# Mutational study of a nanobody against RuvC

The target was the crossover junction endodeoxyribonuclease RuvC from Chlorobium phaeovibrioides.

Target sequence: MVVLGIDPGSLATGYGVVSGDGRESFRALSCGLIRLHPRKSHAVRVGEIYRELSELIGELKPDRVAIETAFVGKNVQSALKLGQVRGAIMALSFNSGVPIFEYAPREVKSAVTGRGGAAKEQVAFMVASMLSLSSVPKPFDVTDALGVALCDLLRCGGGQKERQTDMKGSGGGLCGWGDFVRASPDRVL

Starting nanobody, numbered sequentially along the chain: QVQLQESGGGLVQPGGSLRLSCAASGFTFKFFMLSWVRQAPGEGREWVSDIFANGDLIFYADSVKGRFTIARDNVKNTLYLLMDSLKSDDTAVYYCARPNIRGSGSGGPHYHWGQGTQVTVSS

This is the structural model for those sequences.
């Protein structure tokens, strides 16, 4: 399964493309930033984000798009611009025939670290470890995009508790350090 | 069809330098993470370095950190590995690699890679 994770922004949009079976074998296929010239109009920036992600979708053909749920901050102008970027991404996903899924920040943190209240640095460390990266990716916009893609993979491939008896009652899926240690393969090809 | 062709290997003395190149075709180069991997005689493959799409995100194995530099030219569709301060332990066949999106590539279930280029550091 291939998931495109997006961390939308009006000046820089992070993206990460991850493949995996939804359990333990995760690989980053692509990640980066779509940096936009600050002097261009917002409409032009939205169009460039749409165009770049459209090319990415055409080449990597993800099965799903994953994006974080937006929360309105105190700055109405920034919230509106971000909403327009998110709207363009949603329209792109629809036009590409790729389903889009939204996750709250706590859902992403819980899926990746086992803790919904985890610090940003803890999330970034777990993302790097799950993808077998030798160091934490920077900037955090890229890490956040990879994190939401991993969250979607874990939820889609999520283990089901066997309906019959397992004494612990633990389902599949990544649920903490124990599962992370087992799920962190070497970077051997 | 994905094609990766490594070149620039050779024989060098310890402390010497080499520049490896990988010419790529058959895919949109700028979108893919690319890697250097090496295989010493009688050993498994060892990951060396990764570089992501726009060149902003680069990783090295601890064994080569500070001595090797990975780079990419998205206009020429070429991946590079600049190797300095070479040691006898760096003797290996060096491959460039691109991850599979789906299915098996030329490098097995996870990657495409080329024929490789031999690097020999004589002690």
């Amino acid at each position: 399964m291939v998931v495109l994770g997006i961390d939308p922004g009006s000046l820089a949009t992070g993206y990460g493309v991850v493949s995996g079976d939804g359990r333990e074998s995760f690989r980053a296929l692509s990640c980066g930033l779509i940096r936009l010239h600050p002097r261009k109009s917002h409409a032009v920036r939205v169009g460039e984000i749409y165009r770049e992600l459209s090319e990415l979708i055409g080449e990597l053909k993800p099965d799903r798009v994953a994006i974080e749920t937006a929360f309105v901050g105190k700055n109405v102008q920034s919230a509106l611009k971000l909403g327009q970027v998110r709207g363009a991404i949603m329209a792109l996903s629809f036009n590409s025939g790729v389903p889009i899924f939204e996750y709250a920040p706590r859902e992403v943190k819980s899926a990746v670290t086992g803790r919904g209240g985890a610090a940003k640095e803890q999330v970034a460390f777990m993302v790097a470890s799950m993808l077998s990266l030798s160091s934490v990716p920077k900037p955090f916009d890229v890490t956040d995009a990879l994190g939401v893609a991993l969250c979607d993979l874990l939820r889609c491939g999520g283990g089901q508790k066997e309906r019959q008896t397992d004494m612990k009652g633990s389902g599949g899926g990544l649920c903490g350090w124990g599962d992370f240690v087992r799920a962190s393969p070497d970077r051997v090809l | 069809q994905v094609q990766l062709q490594e070149s620039g290997g050779g024989l060098v003395q310890p402390g010497g330098s080499l520049r490896l190149s990988c010419a790529a075709s058959g895919f949109t180069f700028k979108f893919f993470m690319l890697s250097w991997v090496r295989q010493a005689p009688g050993e498994g493959r060892e990951w060396v370095s990764d570089i992501f799409a726009n060149g902003d995100l680069i990783f090295y194995a601890d064994s080569v950190k500070g001595r090797f530099t990975i780079a990419r030219d998205n206009v020429k569709n070429t991946l590079y590995l600049l190797m300095d301060s070479l040691k006898s332990d760096d003797t290996a066949v060096y491959y460039c690699a691109r991850p599979n999106i789906r299915g098996s590539g030329s490098g097995g279930p996870h990657y495409h890679w080329g024929q490789g280029t031999q690097v020999t550091v004589s002690s």

All structures and binding outcomes here were predicted by computation, and none was tested by experiment.

## 1. F31H/F32Y

The first design, F31H/F32Y in CDR1, was expected to be a weaker binder than the starting nanobody, which remained the running best. Histidine preserved the contacts of F31 with target S30 and the helical residues E55, L56 and E59, while the tyrosine hydroxyl added a hydrogen bond to E59. The cost may have arisen elsewhere, since binder T28 and H110 lost their backbone hydrogen bonds to target E59 and R27, respectively.

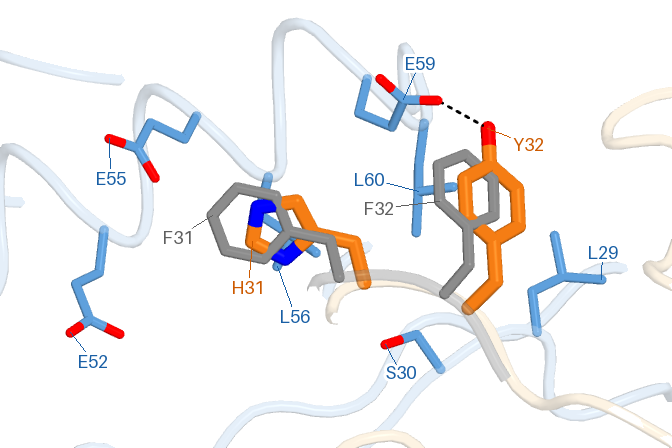
F31H/F32Y near target S30, E55, L56 and E59, with old side chains gray, new ones orange and target residues blue. Here and below, any dashes link polar atoms that lie close in one sampled model; the text follows the consensus of the predictions, so the two can differ.

## 2. F31H/F32Y/M33K

F31H/F32Y/M33K was expected to be a stronger binder than the start and became the running best. Binder H31 and Y32 made the same contacts as in design 1, this time without the losses elsewhere. Only M33K separated the two designs, so lysine made the difference in this background. Its own contacts did not explain why: like methionine, it formed a backbone-to-backbone hydrogen bond with the target strand at L29.

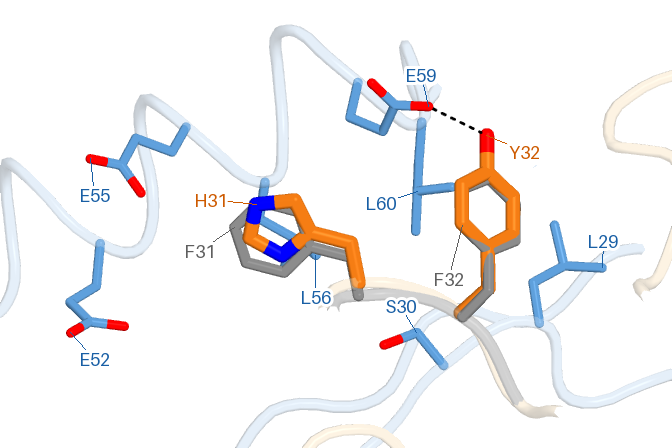
F31H/F32Y beside target L29, S30, E59 and L60.

## 3. T28S/F52M

With T28S/F52M, predicted binding was about the same, and the running best was retained. Serine kept the backbone hydrogen bond to target E59 but lost threonine's additional one. In CDR2, F52 had lain against target A28, S30, C31 and L133, whereas methionine reached only C31. New hydrogen bonds from binder K33, A53 and D56 to the target backbone may have compensated.

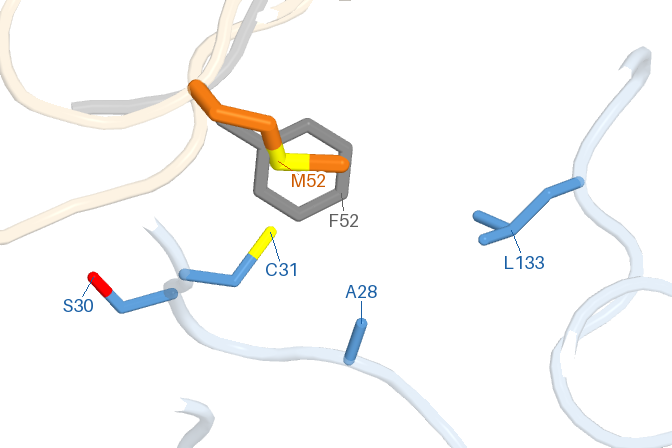
F52M among target A28, S30, C31 and L133.

## 4. T28H/F59I/N100D

T28H/F59I/N100D was expected to bind comparably to the running best and was not adopted. Histidine gave up a hydrogen bond to target E59, and the smaller isoleucine touched the target loop at L133 and S135 but no longer P137. Binder position 100 held target R27 through a backbone hydrogen bond, which plausibly made aspartate an easy substitute.

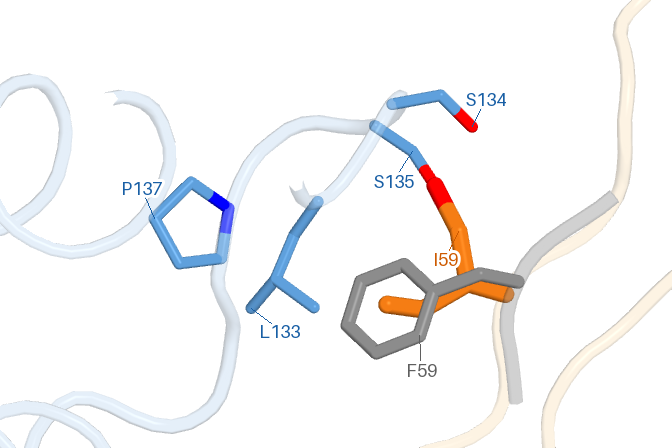
F59I beside target L133, S135 and P137.

## 5. H31L/L57Y/R102W

Expected binding was essentially unchanged by H31L/L57Y/R102W, so the running best stood. Leucine reproduced the contacts of binder H31, and tyrosine extended position 57 from target P137 to K138, P139 and V142. In CDR3, tryptophan exchanged arginine's contacts with target V2, K61 and D63, including a salt bridge, for a backbone hydrogen bond to R27. Gains and losses may have cancelled.

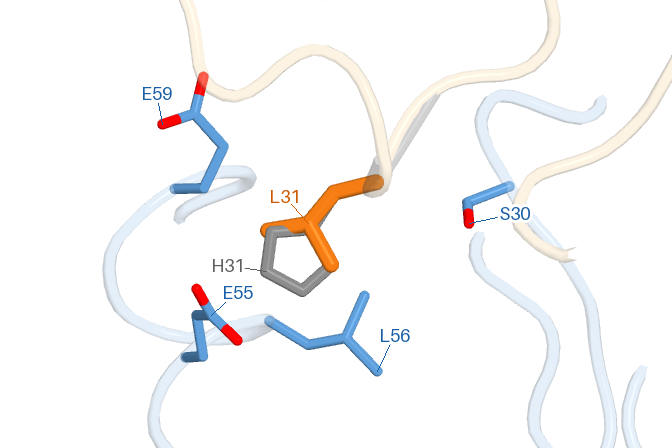
H31L against target S30, E55, L56 and E59.

## 6. N54W/R102K

A slightly weaker binder was expected from N54W/R102K, which was set aside. Asparagine had hydrogen-bonded to the backbone of target L33; tryptophan instead made a backbone bond with C31 and spread over G32, L33, K138, P139 and V142. Lysine, despite its positive charge, kept none of the contacts of binder R102. Arginine's longer reach and multiple hydrogen-bond donors may suit target K61 and D63 better.

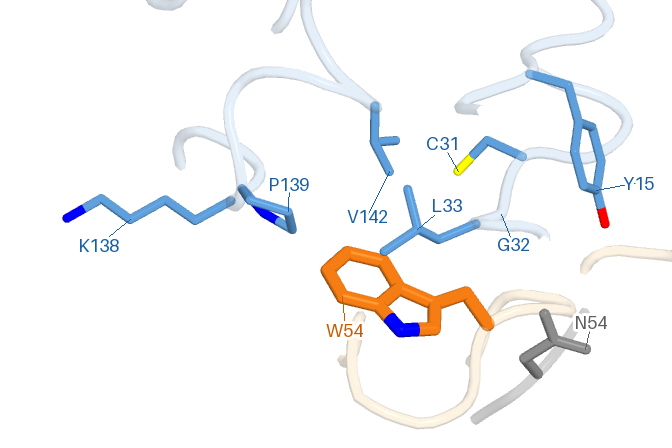
N54W near target C31, L33, P139 and V142.

## 7. H31W/F52L/H110Y

The design carrying H31W/F52L/H110Y was expected to be a weaker binder than the running best and was dropped. Tryptophan added contacts with target Y15 and E52 and a hydrogen bond to E55. However, leucine retained only target C31 from the patch that F52 had covered, and tyrosine merely grazed target R27, to which H110 had hydrogen-bonded. These losses along the target's strands probably outweighed the gains.

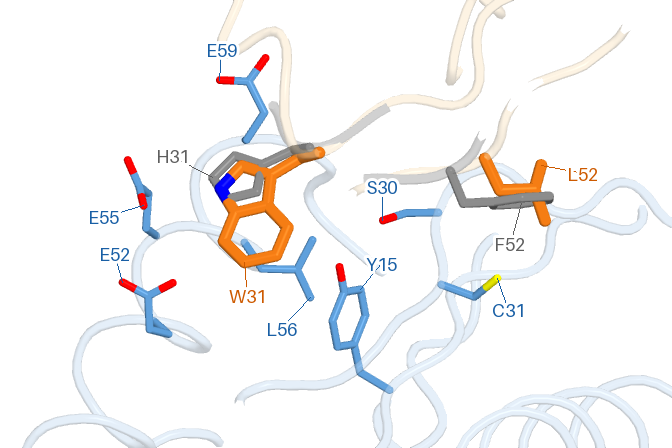
H31W/F52L with target Y15, C31, E52 and E55.

## 8. K33I/F52L

K33I/F52L was expected to be a far weaker binder, leaving the running best in place. Isoleucine preserved lysine's backbone bond to target L29 and added packing against A28, L29 and S30, while leucine again reached only C31. The nanobody shifted on the target, and binder N100 lost its bond to R27. Either removal of the lysine or loss of the aromatic ring could have been responsible.

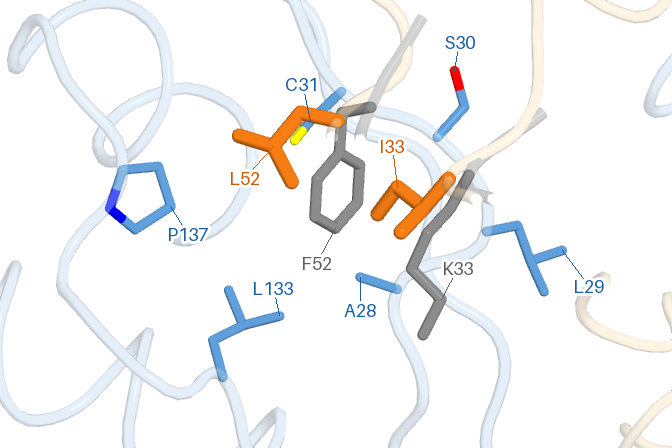
K33I/F52L along target A28, L29, S30 and C31.

## 9. T28R/F52L/D56S/P99L

For T28R/F52L/D56S/P99L, the expectation was a much weaker binder, and the design was discarded. It could not be placed reliably on the target, so its contacts were unknown. The mutations replaced residues that had engaged target E59, the C31 patch, R35 and L29, respectively, and no single one could be blamed.

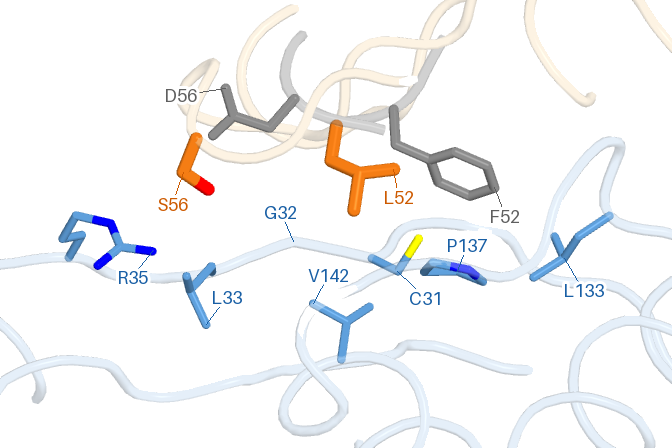
F52L/D56S with target C31, R35 and L133.

## 10. F52V/I101R

F52V/I101R was also expected to be a far weaker binder and was not kept. No trustworthy binding geometry emerged. Valine was presumably too short to span the target surface beneath F52, and arginine introduced a charge where I101 had met hydrophobic target L60.

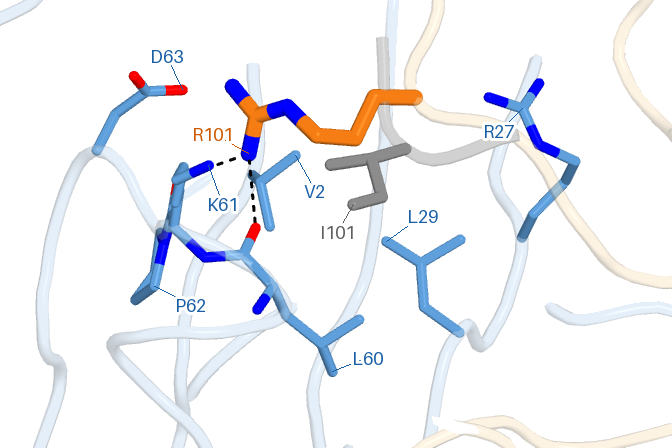
I101R near target L29, L60 and D63.

## 11. L57I/I101P/P109E/H110S

A stronger binder was expected from L57I/I101P/P109E/H110S, which became the new running best. Binder position 57 moved its contact from target P137 to V142, and position 101 from target L60 to L29. Serine kept only histidine's backbone hydrogen bond to target R27, and position 109 had no stable partner before or after. These contacts did not clearly explain the gain, although relocating a proline within CDR3 may have favored a better-fitting loop shape.

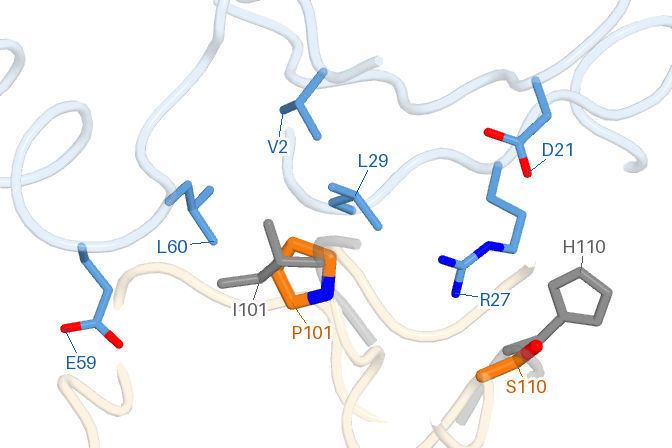
I101P/H110S beside target R27, L29 and L60.

## 12. H31N/Y32M/A53P/P101E

Relative to the new running best, H31N/Y32M/A53P/P101E was expected to be a weaker binder and was rejected. Replacing the rings at binder positions 31 and 32 removed their contacts with target E55 and E59, including tyrosine's hydrogen bond. Proline at 53 remained as peripheral as alanine. Glutamate at 101 still touched target L29 but lay near E59, where repulsion between like charges probably added to the cost.

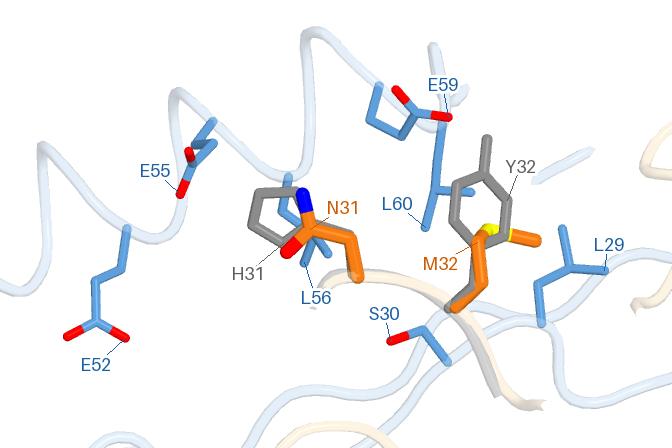
H31N/Y32M facing target E55, L56, E59 and L60.

## 13. D56Q/F59L/P99I/R102V

D56Q/F59L/P99I/R102V likewise gave an expected weaker binder and was not carried forward. Glutamine traded the salt bridge with target R35 for a hydrogen bond to the L33 backbone, and valine settled near target S19 and R27, away from arginine's partner D63. Leucine lost target L133, while isoleucine added R27 to its L29 contact. The binder shifted and its T28 and Y32 lost hydrogen bonds to target E59, perhaps because both salt bridges had helped to orient it.

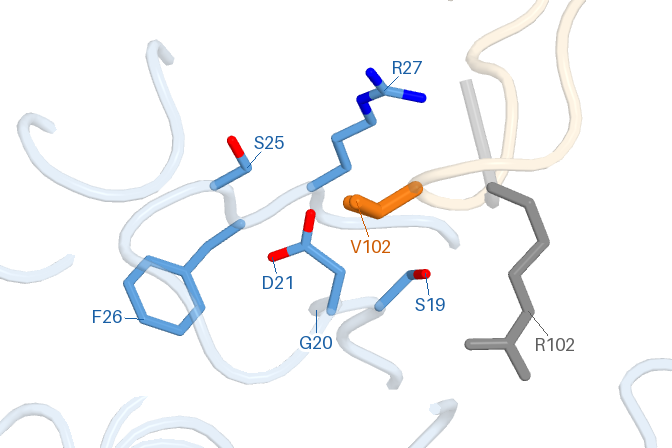
R102V near target S19, D21, S25 and R27, with the old binder superimposed on the new pose.

## 14. T28Y/F52L/D56W

T28Y/F52L/D56W was expected to be a much weaker binder, and the running best was kept. The complex was too uncertain for contacts to be assigned. Bulky aromatics had replaced the polar partners of target E59 and R35, possibly compounding the loss of the binder's F52 ring.

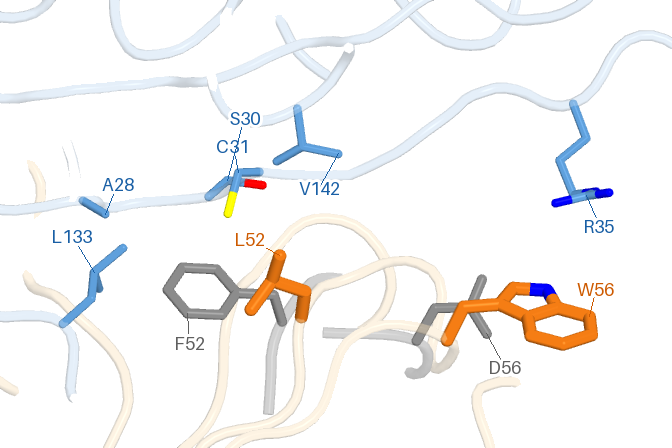
F52L/D56W with target S30, C31, R35 and L133.

## 15. N54G/S104P/S110G

N54G/S104P/S110G made little difference to expected binding and was not adopted. Binder N54 and S104 had only brushed target L33 and R27, so little was there to lose. Glycine maintained serine's backbone bond to target R27, an interaction that needs no side chain. The salt bridge from binder D56 to target R35 also disappeared, without an evident net penalty.

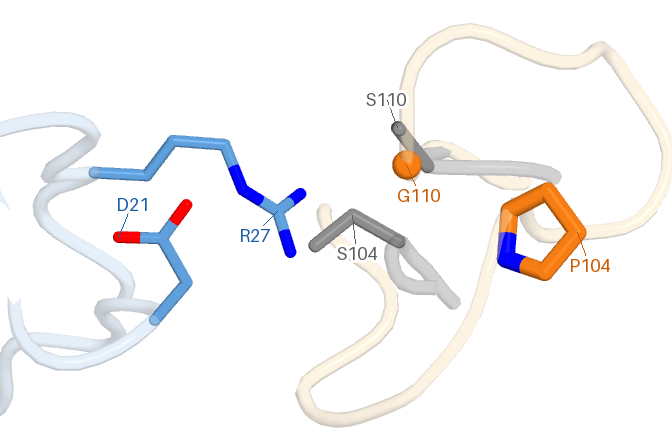
S104P/S110G near target D21 and R27.

## 16. F27N/I57W

An equivalent binder was expected from F27N/I57W, so the running best did not change. Where isoleucine had met only target V142, tryptophan also reached C31, P137, K138 and L146 and hydrogen-bonded to the K138 backbone. In CDR1, asparagine lost phenylalanine's marginal contact with target E59, and binder T28 and Y32 lost hydrogen bonds to that residue. A looser hold on the helix may have offset the larger CDR2 footprint.

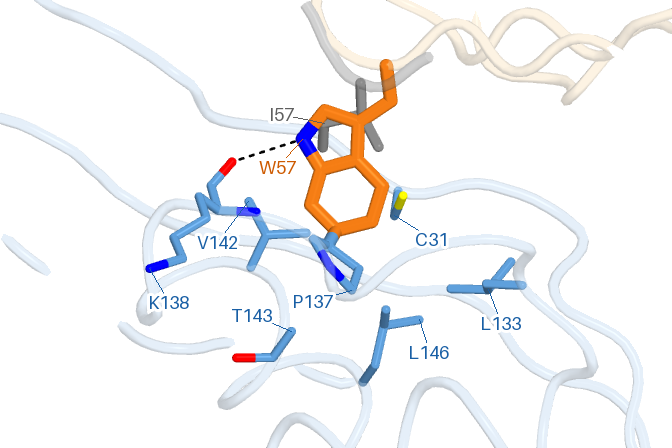
I57W among target C31, P137, K138, V142 and L146.

## 17. T28R/F59Y

T28R/F59Y was expected to be a slightly stronger binder and took over as the running best. Arginine gave up one hydrogen bond to target E59 but kept the backbone one and formed a salt bridge with E55 on the acidic helix. Tyrosine stayed against target L133 and S135, exchanged P137 for S134 and hydrogen-bonded to the S135 backbone. Either new polar interaction could account for the small gain.

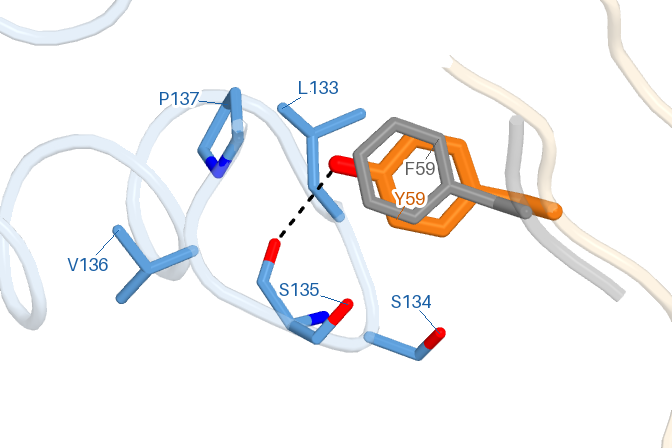
F59Y along target L133, S134, S135 and P137.

## 18. F52M/A53P/S106Y

F52M/A53P/S106Y was expected to bind about as well as the running best and did not replace it. Methionine held target S30 and C31 but lost A28 and L133, while proline sat more firmly against S30 than alanine had. Tyrosine gave the previously unengaged position 106 hydrogen bonds to target S25 and the F26 backbone, plus contact with R27. This may have balanced the reduced packing and the loss of binder R28's salt bridge.

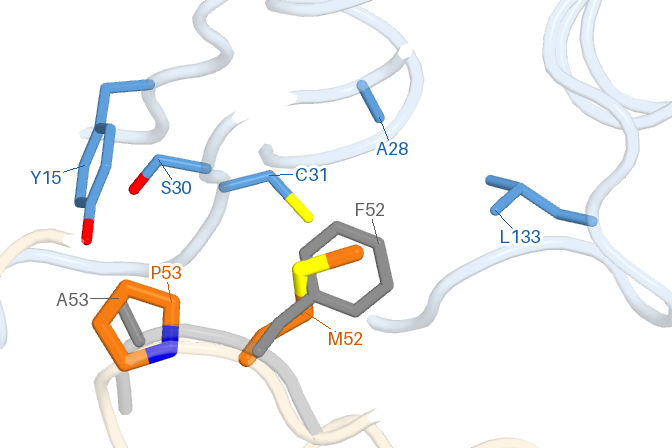
F52M/A53P beside target A28, S30, C31 and L133.

## What the predictions favored

Design 17 was the best overall and was expected to be a far stronger binder than the start. It carried T28R/F31H/F32Y/M33K/L57I/F59Y/I101P/P109E/H110S.

Final sequence: QVQLQESGGGLVQPGGSLRLSCAASGFRFKHYKLSWVRQAPGEGREWVSDIFANGDIIYYADSVKGRFTIARDNVKNTLYLLMDSLKSDDTAVYYCARPNPRGSGSGGESYHWGQGTQVTVSS

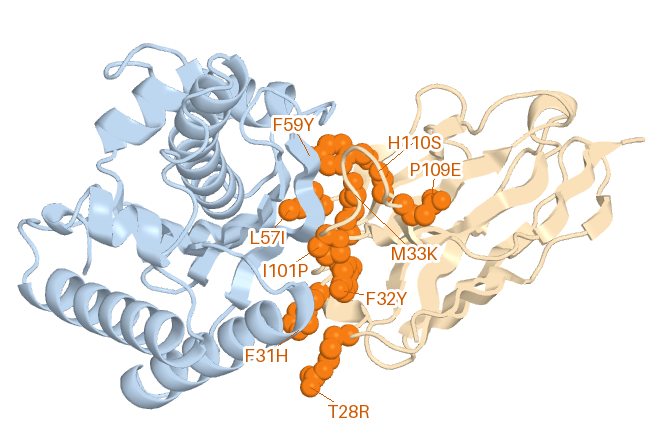
The final complex, with the target pale blue, the binder pale orange and side chains that differ from the start as orange spheres.

Against the acidic target helix bearing E52, E55 and E59, the predictions favored a CDR1 with positive residues, R28 and K30, beside rings at 31 and 32, although leucine appeared tolerable at 31. The H31 and Y32 pair was favorable only together with K33, whose backbone paired with target L29.

In CDR2, they favored phenylalanine at 52 over the target strand around C31, with methionine tolerated. Every design with leucine or valine there fared worse, though always alongside other mutations. A hydrophobic residue at binder 57 and tyrosine at 59 suited the target surface from L133 to V142, and D56 complemented target R35. In CDR3, the preferred arrangement placed P99 and P101 against target L29 and R102 against D63, while positions 100 and 110 held R27 through backbone bonds and accepted small side chains.

The predictions argued against branched aliphatic residues at binder 52, an acidic residue near target E59, and removing the D56 and R102 salt bridges together. Large aromatics that added contacts brought no expected gain when established interactions were lost elsewhere.